# Antibody swaps against an archaeal HEPN domain protein

The binder, an antibody Fv, covered a largely helical surface of an archaeal HEPN domain-containing protein, where nonpolar and aromatic side chains lay between charged ones. All structures and outcomes here were computed, and none was confirmed by experiment.

Target: MGPAESQQPDDWHRRGEADLSAAEILLENEGDPQVAAALVQQGVEKHLKGWLLARGWRLIRTHDLQRLLDDASTYEHGLVGYYPLCERLTGFYYLERYPFSVDTPTEDVVLKVLADAREFVEDLLSRSHE

Starting binder: VH: DVQLQESGPGLVKPSQSLSLTCTVTGYSITSGPGWNWIRQFPGNELEWMGYISSLGDTSYNPSLKSRISITRDTSKNQFFLQLNPVTTEDTATYYCARLDEDSGELAYWGQGTLVTVSA VL: DIKMTQSPSLMSASPGEKVTMTCSASSSVSMFYWYQQKPRSSPKPWIYLTSNLASGVPARFSGSGSGTSYSLTISSMEAEDAATYYCQQFKSGRMTFGAGTKLEIK

A model of the two together, with the target as the first chain:
């Protein structure tokens, strides 16, 4: 049996924060905005998974943040406003992995998305579970 | 109390653009979960058109995606619908509505404004 | 795209009768709602998250369901319950309404 993904919420939050911090450092140092955008998606994905695992959610392997938010909405209904952000972030994961012939996000766009993602994660972490 | 009020022209010609305004009082559009446009056709069918979040991001009904734009002016606490181009099939009563923060239901609706698309 | 099918499209009930109407989805939904609409009025929240009564909704109303199959029940019909009832699903940031069930008083 190969190595299993962690079931510990804190492991996911720690790795998610590392991804968001890496995106921030990249943007501050003239790094590629498309790569930074994918890191923002990964950071949010991991924070969402950590948040869900703390509530008894069974881990699923997905990069679709709208699906993760659908699962989160079974526990917390006040998250419906974040669906457009999650849709946009999901697009960044696939855009980085599969270079299409479409325009990539600019630095200014990714800076705003990072700020919005930080706000979402702060809101997410502010909610108690039980 | 949150109140929403639709405004705009009641008559639009085919192939032109439909533009509507929702004016919100009693709640900031930069807060809360989502600011929606819904329309009701003469046969009473309801269609969700899309929403703009408190963060300014949008989600649209895929059937309208090539024609719809939802934007906002946070200084006036207003959000807008643009549908371009329109046909007579776009004749409907247009509502703006806010999602409830806790339940996710469409809790607060405007009174609706009839838009007729006719030559 | 999730399609919502309401049944029946039109029904009548006498005062005191039990009323049940249904809504089925083409695939599993995330959150599920009912709205009541009377003529010349906006739809009103009626039942949220499958089974919770919105503010001011009489206790004779109830909702149930899961997955793709949902229902609204009135335990004892009253004249004021005559209206059109719409179901609505929410999943992945998108909403779809049923075509409505028109409920008339006999």
């Amino acid at each position: 049996m190969g190595p299993a993904e962690s079931q510990q919420p804190d492991d996911w939050h720690r790795r998610g924060e590392a991804d968001l911090s890496a995106a921030e450092i990249l943007l501050e140092n003239e790094g590629d905005p498309q790569v930074a955008a994918a890191l923002v998606q990964q950071g949010v994905e991991k924070h969402l998974k950590g948040w869900l695992l703390a509530r008894g959610w069974r881990l699923i392997r997905t990069h679709d943040l709208q699906r993760l938010l659908d699962d989160a909405s079974t526990y917390e209904h006040g998250l419906v406003g974040y669906y457009p952000l999650c849709e946009r972030l999901t697009g960044f994961y696939y855009l980085e992995r599969y270079p299409f012939s479409v325009d990539t996000p600019t630095e200014d766009v990714v800076l705003k998305v990072l700020a919005d993602a930080r706000e979402f994660v702060e809101d997410l972490l502010s909610r108690s579970h039980e | 109390d949150v109140q929403l009020q639709e405004s705009g022209p009641g008559l639009v010609k085919p192939s032109q653009s439909l533009s509507l305004t929702c004016t919100v009082t009693g709640y900031s559009i930069t807060s809360g979960p989502g600011w929606n446009w819904i329309r009701q056709f003469p046969g009473n069918e309801l269609e969700w058109m899309g929403y703009i979040s408190s963060l300014g991001d949008t989600s649209y009904n895929p059937s309208l995606k090539s024609r719809i734009s939802i934007t906002r002016d946070t200084s006036k606490n207003q959000f807008f619908l643009q549908l371009n181009p329109v046909t007579t099939e776009d004749t409907a009563t247009y509502y703006c509505a806010r999602l409830d923060e806790d339940s996710g239901e469409l809790a607060y609706w405007g009174q609706g404004t009839l838009v007729t698309v006719s030559a | 795209d999730i399609k919502m099918t309401q049944s029946p499209s039109l029904m009548s009930a006498s005062p005191g009768e039990k009323v049940t109407m249904t809504c089925s989805a083409s695939s599993s939904v995330s959150m599920f709602y009912w709205y009541q609409q009377k003529p010349r009025s906006s739809p009103k929240p009626w039942i949220y998250l499958t089974s919770n009564l919105a503010s001011g909704v009489p206790a004779r109303f109830s909702g149930s369901g899961s997955g793709t199959s949902y229902s609204l029940t009135i335990s004892s019909m009253e004249a004021e319950d005559a209206a059109t009832y719409y179901c609505q699903q929410f999943k992945s940031g998108r909403m779809t309404f049923g075509a409505g069930t028109k409920l008339e008083i006999k």

Numbering is sequential along each chain. Binder residues are labelled heavy or light, and all others belong to the target. Each mutant was built on and compared with the parent, the best design at that point.

## 1. Heavy Gly104Ala

Heavy Gly104, in CDR-H3, only grazed His77 and Val80. Engineered into the parent, the swap tightened predicted binding and was kept. Alanine packed against both residues, and heavy Asp102 gained a backbone hydrogen bond to His77. The added methyl probably filled a small gap.

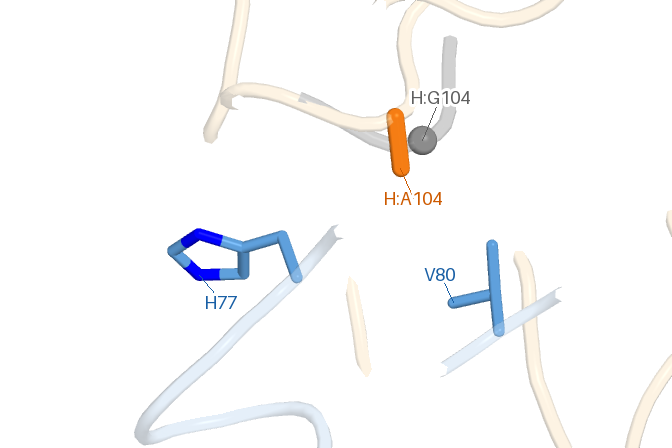
Heavy Gly104Ala beside His77 and Val80, with the old side chain gray, the new one orange and target residues blue. Only one of the repeated predictions is pictured each time, with dashes for its possible hydrogen bonds; the text goes by what most predictions agree on, which may be fewer bonds.

## 2. Heavy Leu55Phe + light Gly93His

Heavy Leu55, in CDR-H2, lay against Tyr82, Asp116 and Glu119, while light Gly93, in CDR-L3, brushed Tyr83. Carrying both swaps, the binder was severely impaired in predicted binding. No reliable pose emerged, so contacts could not explain the loss.

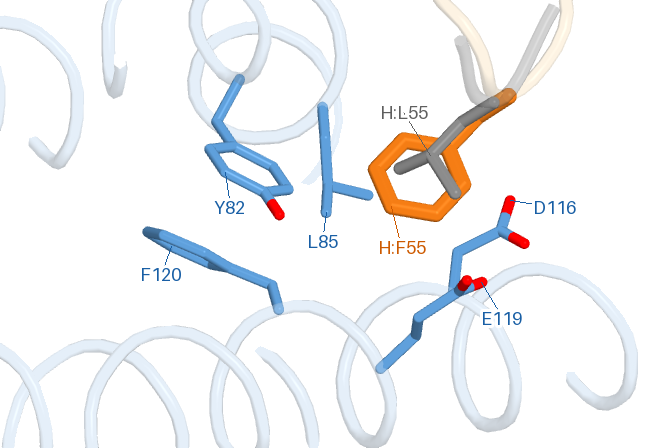
Heavy Leu55Phe near Tyr82, Asp116 and Glu119.

## 3. Heavy Glu101Asp + light Met31Leu

Heavy Glu101 skimmed His77 and Gly78, and light Met31, in CDR-L1, rested on His77. This mutant was predicted to outperform the parent and replaced it. The aspartate still skimmed Gly78 and the leucine still met His77, leaving the gain unexplained.

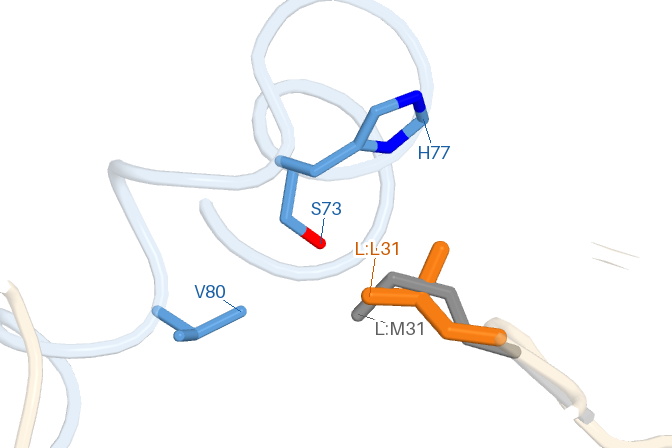
Light Met31Leu near Ser73, His77 and Val80.

## 4. Heavy Leu55Ala + heavy Asp101Ser

Heavy Leu55 packed against Tyr82 and Asp116, whereas heavy Asp101 hardly reached Gly78. The computed outcome was a loss of binding. Alanine merely brushed Lys112, and serine remained marginal. Lost leucine packing was the likelier cause, despite a salt bridge gained between light Arg94 and Glu87.

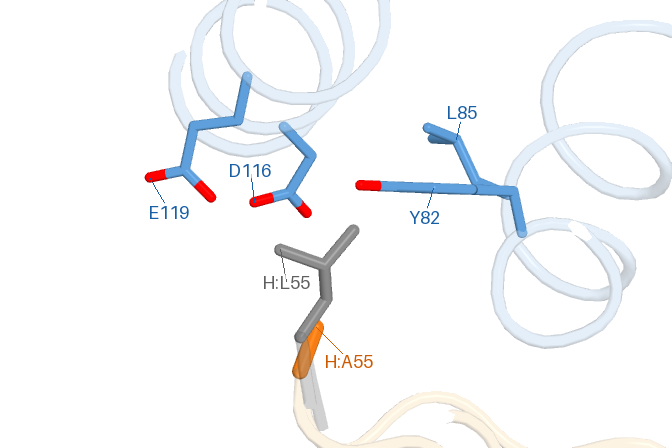
Heavy Leu55Ala near Tyr82 and Asp116.

## 5. Heavy Tyr51Phe + heavy Ser53Arg + heavy Ser59Met + light Leu49Phe

Heavy Tyr51 hydrogen-bonded to the Val80 backbone and lay on Pro84. Heavy Ser53 grazed Gly81, heavy Ser59 grazed Pro84, and light Leu49 met His77. With these swaps, the Fv became a much weaker binder in the prediction.

Arginine hydrogen-bonded to the Gly81 backbone, methionine spread over Tyr83, Pro84 and Glu87, and light Phe49 added Thr74. However, heavy Phe51 lacked the hydroxyl that had bonded to Val80, and heavy Leu55 lost its packing. These losses may have outweighed the additions.

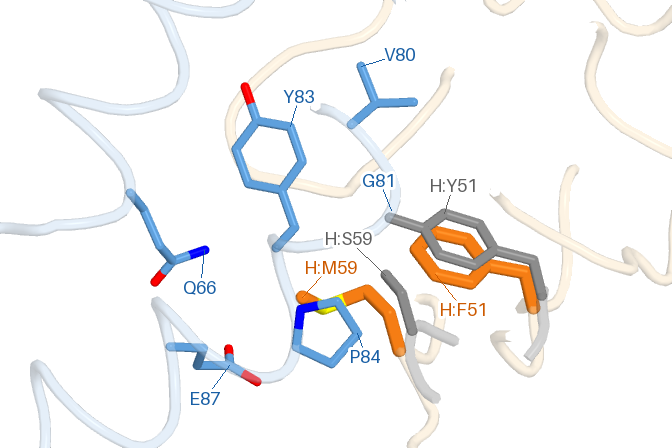
Heavy Tyr51Phe + heavy Ser59Met near Val80, Tyr83, Pro84 and Glu87.

## 6. Heavy Thr58Tyr + heavy Leu99Pro + light Leu49Asn + light Phe90Leu

Heavy Thr58 and heavy Leu99 lightly touched Pro84 and Val80, respectively. Light Leu49 sat on His77 and light Phe90 on Val80. Together, the swaps loosened modelled binding.

Tyrosine stayed peripheral, asparagine hydrogen-bonded to His77, leucine met Val80 and Tyr83, and proline made no lasting contact. Proline may have distorted CDR-H3, or leucine may have replaced the aromatic ring poorly.

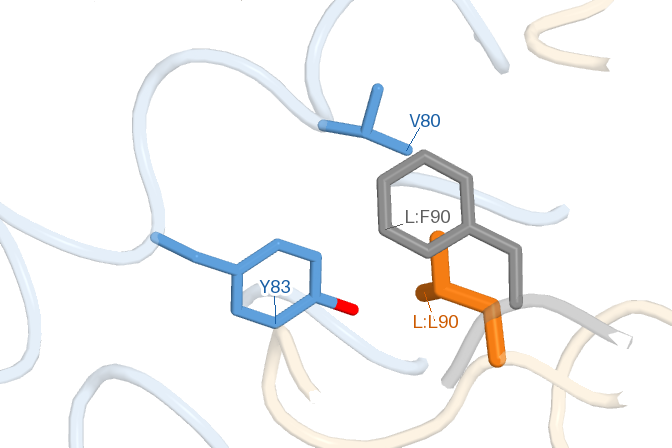
Light Phe90Leu beside Val80 and Tyr83.

## 7. Heavy Tyr51Leu + heavy Leu55Phe

Heavy Tyr51 engaged the Val80 backbone and Pro84, and heavy Leu55 covered Tyr82 and Asp116. The double mutant was impaired in predicted binding. Phenylalanine kept the packing, reached Glu119 and made a backbone hydrogen bond to Lys112. Heavy Leu51 retained Pro84 but could not bond to Val80, and heavy Ala104 left His77. The missing hydroxyl was again a suspect.

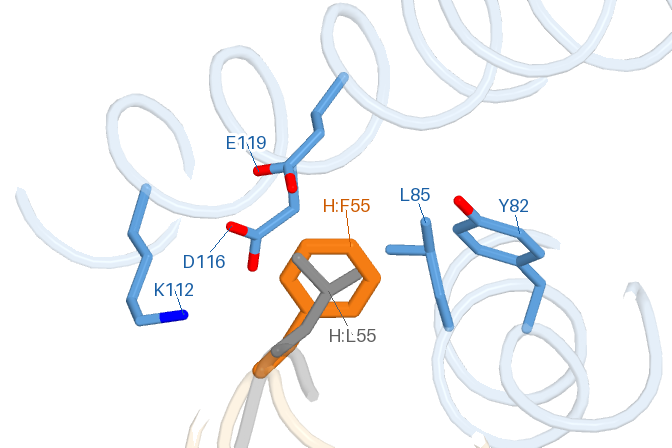
Heavy Leu55Phe near Tyr82, Lys112, Asp116 and Glu119.

## 8. Heavy Thr58Ile + heavy Ser59Arg

Both original residues sat at the fringe of Pro84. This mutant was predicted to perform worse than the parent. Isoleucine remained peripheral, while arginine packed on Tyr83, hydrogen-bonded to its backbone and to Gln66, and formed a salt bridge with Glu87. The contacts did not explain the decline, though desolvating and ordering an arginine can be costly.

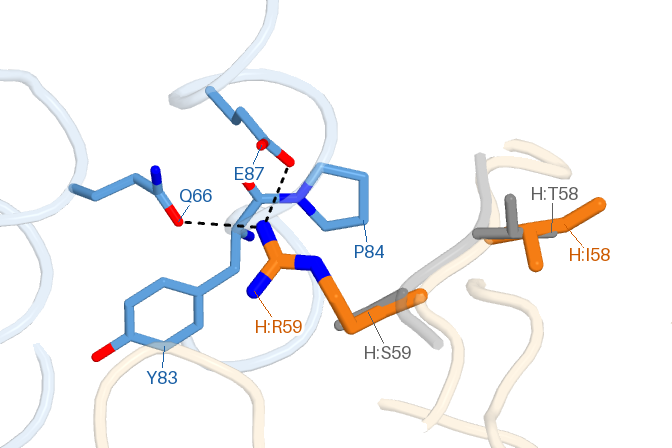
Heavy Ser59Arg + heavy Thr58Ile near Gln66, Tyr83, Pro84 and Glu87.

## 9. Heavy Asp57Phe

Heavy Asp57 lay on Pro84 and formed a salt bridge with Arg88, close to the like charge of Asp116. The predicted outcome for target engagement was a loss. Phenylalanine packed against Pro84, Leu85 and Asp116 but gave up the salt bridge, which apparently mattered more than extra packing or relief from repulsion.

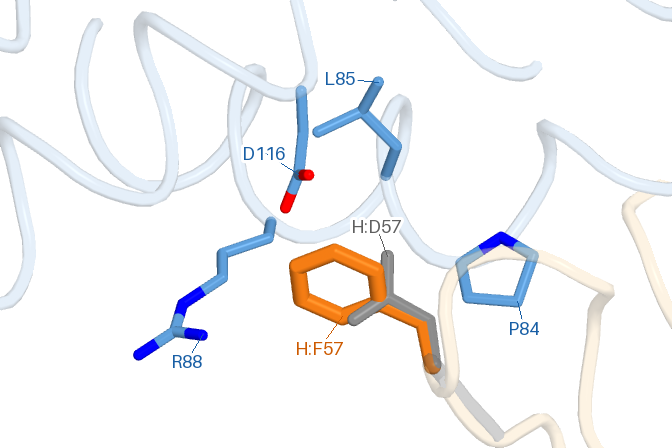
Heavy Asp57Phe among Pro84, Leu85, Arg88 and Asp116.

## 10. Heavy Leu55His + heavy Ser59Asp + light Phe90His + light Ser92Thr

Heavy Leu55 contacted Tyr82 and Asp116, heavy Ser59 brushed Pro84, light Phe90 covered Val80, and light Ser92 hydrogen-bonded to Asp70. Once the swaps were introduced, the Fv was predicted to be a far weaker binder. Without a dependable pose, the cause stayed uncertain, although making two hydrophobic contact residues polar could have contributed.

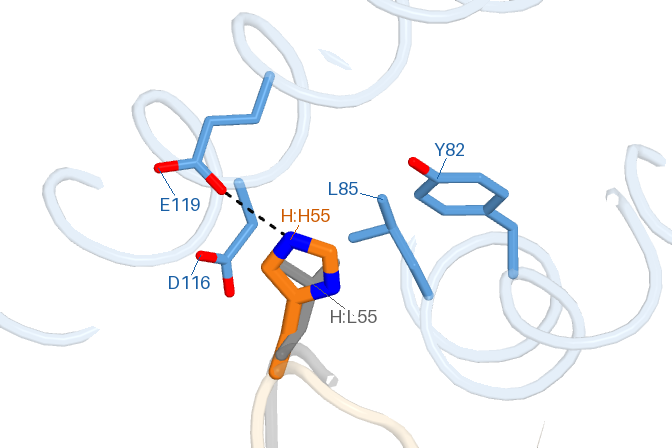
Heavy Leu55His near Tyr82 and Asp116.

## 11. Heavy Leu55Phe + light Ser30Phe

Heavy Leu55 rested on Tyr82 and Asp116, and light Ser30 skirted Asp70 and Thr74. The pair roughly preserved predicted binding, and the parent was retained. Heavy Phe55 extended the packing to Glu119, and light Phe30 met Thr74. Phenylalanine thus seemed tolerable at heavy 55, shifting suspicion to its partner swaps in mutants 2 and 7.

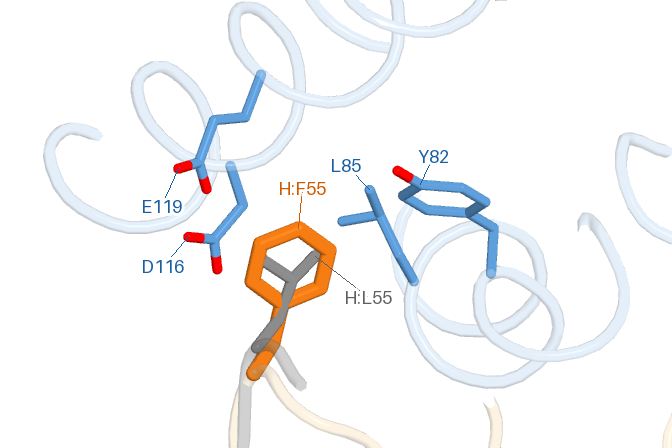
Heavy Leu55Phe beside Tyr82, Asp116 and Glu119.

## 12. Heavy Tyr51Lys + heavy Leu55Tyr + heavy Ser103Ala + light Phe90Lys

Heavy Tyr51 contacted Val80 and Pro84, heavy Leu55 met Tyr82 and Asp116, heavy Ser103 grazed His77, and light Phe90 lay on Val80. Carrying these swaps, the binder had poorer modelled binding.

The pose shifted. Heavy Lys51 paired with Glu87, while heavy Tyr55 moved onto Pro84, Leu85 and Arg88 and hydrogen-bonded to Asp116. Alanine brushed Val80, and light Lys90 found no stable partner. Replacing both aromatics around Val80 with charges probably unseated the binder.

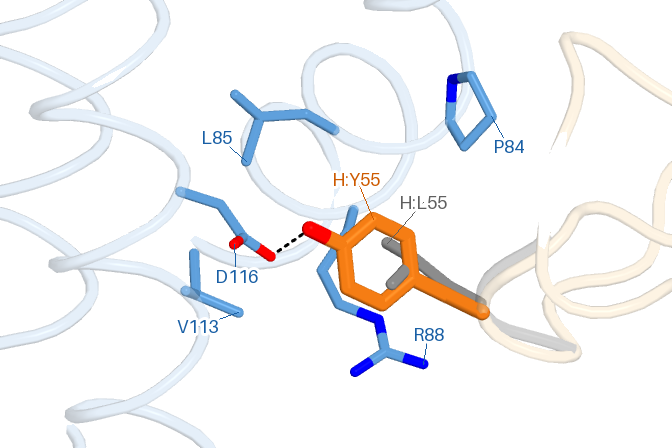
Heavy Leu55Tyr near Pro84, Leu85, Arg88 and Asp116, with the old binder laid onto the new pose.

## 13. Heavy Leu55Val + light Gly93Ser

Heavy Leu55 packed against Tyr82 and Asp116, and light Gly93 just reached Tyr83. The mutant performed far worse than the parent in the prediction. Serine settled on Tyr83 and light Ser92 gained a backbone hydrogen bond there, but valine held no consistent contact. Valine was probably too short, and CDR-L3 may also have needed glycine's flexibility.

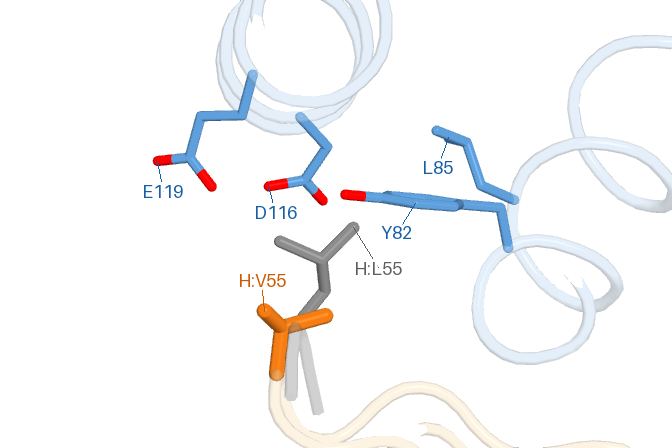
Heavy Leu55Val near Tyr82 and Asp116.

## 14. Heavy Glu105Leu

Heavy Glu105, in CDR-H3, had no persistent contact with the target. The computed outcome was essentially no change, and the swap was not kept. Leucine made no steady contact either, suggesting that this position lay outside the interface.

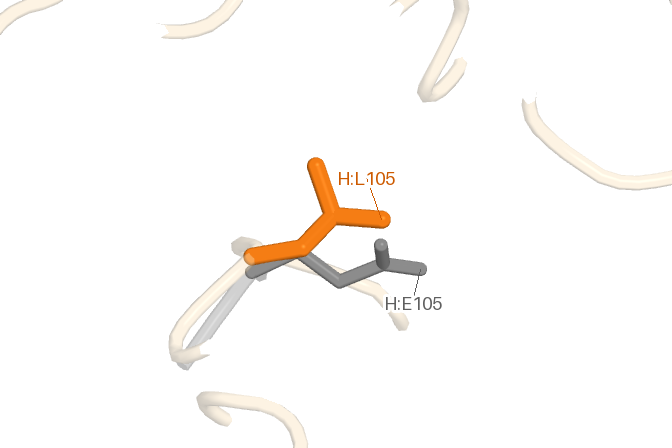
Heavy Glu105Leu, with no target residue close enough to draw.

## 15. Heavy Ser53Thr + heavy Ser54Lys + heavy Asp102Glu + heavy Ser103Thr

Heavy Ser53 grazed Gly81, and heavy Ser54 had no regular partner. Heavy Asp102 skimmed His77 and Gly78, and heavy Ser103 skimmed His77. With these swaps, the Fv became a tighter predicted binder and the new parent.

Heavy Thr53 packed against Gly81 and Pro84, and heavy Lys54 hydrogen-bonded to Tyr82, while the CDR-H3 pair remained marginal. The CDR-H2 contacts offered the likeliest explanation, though no swap was tested alone.

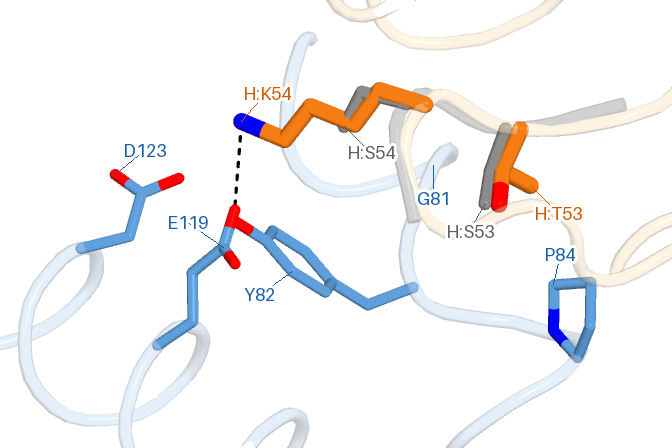
Heavy Ser53Thr + heavy Ser54Lys near Gly81, Tyr82 and Pro84.

## 16. Heavy Pro33Leu + light Leu31Asp + light Phe90Trp + light Ser92Phe

Heavy Pro33 and light Phe90 packed on Val80, and light Leu31 brushed Ser73, Thr74, His77 and Val80. Light Ser92 hydrogen-bonded to Gln66 and Asp70 through backbone links, and to Asp70 through its hydroxyl. Engineered into the parent, the swaps greatly loosened predicted binding.

Leucine spread across Gly78, Val80 and Gly81, aspartate bonded to His77, and tryptophan stayed on Val80. Light Phe92 packed on Asp70 and Tyr83 but kept only the backbone bond to Asp70. Heavy Lys54 also lost Tyr82, and heavy Ala104 lost His77. The extra bulk may have crowded the interface.

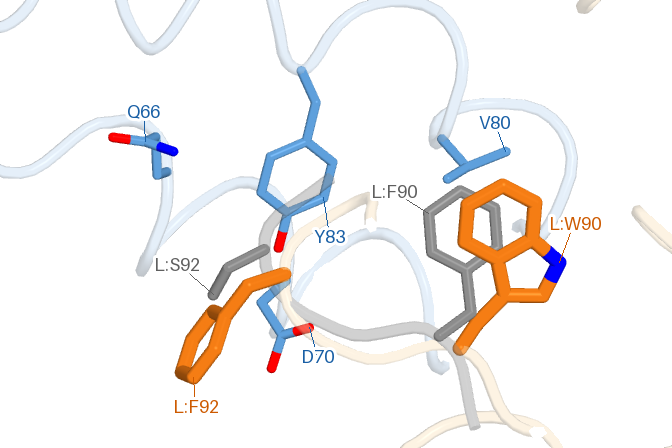
Light Ser92Phe + light Phe90Trp near Gln66, Asp70, Val80 and Tyr83.

## The best design

Mutant 15, which also carried the swaps from mutants 1 and 3, was the best design. Its modelled interface was confident, and it was predicted to bind far better than the starting Fv.

Final binder: VH: DVQLQESGPGLVKPSQSLSLTCTVTGYSITSGPGWNWIRQFPGNELEWMGYITKLGDTSYNPSLKSRISITRDTSKNQFFLQLNPVTTEDTATYYCARLDDETAELAYWGQGTLVTVSA VL: DIKMTQSPSLMSASPGEKVTMTCSASSSVSLFYWYQQKPRSSPKPWIYLTSNLASGVPARFSGSGSGTSYSLTISSMEAEDAATYYCQQFKSGRMTFGAGTKLEIK

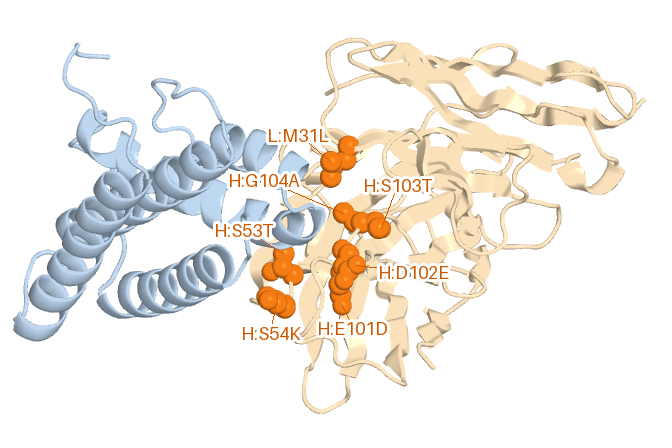
The final complex, with the target pale blue, the binder pale orange and side chains differing from the start as orange spheres.

## What the target wants

The predictions favored a snug nonpolar fit around His77 and Val80, supplied by heavy Pro33, heavy Ala104, light Leu49 and light Phe90. They also favored a tyrosine at heavy 51 bonding to the Val80 backbone, and leucine or perhaps phenylalanine at heavy 55 against Tyr82 and Asp116. Polar anchors came from heavy Asp57 at Arg88 and light Ser92 at Gln66 and Asp70. Heavy Thr53 and heavy Lys54 plausibly strengthened the hold on Gly81, Tyr82 and Pro84.

The predictions argued against shortening heavy 55, removing the heavy 51 hydroxyl or the heavy 57 charge, replacing light Gly93, and putting charges or much more bulk beside Val80. Among the swaps that changed the outcome, only heavy Gly104Ala and heavy Asp57Phe were tested singly, so the other preferences remained inferences from combinations.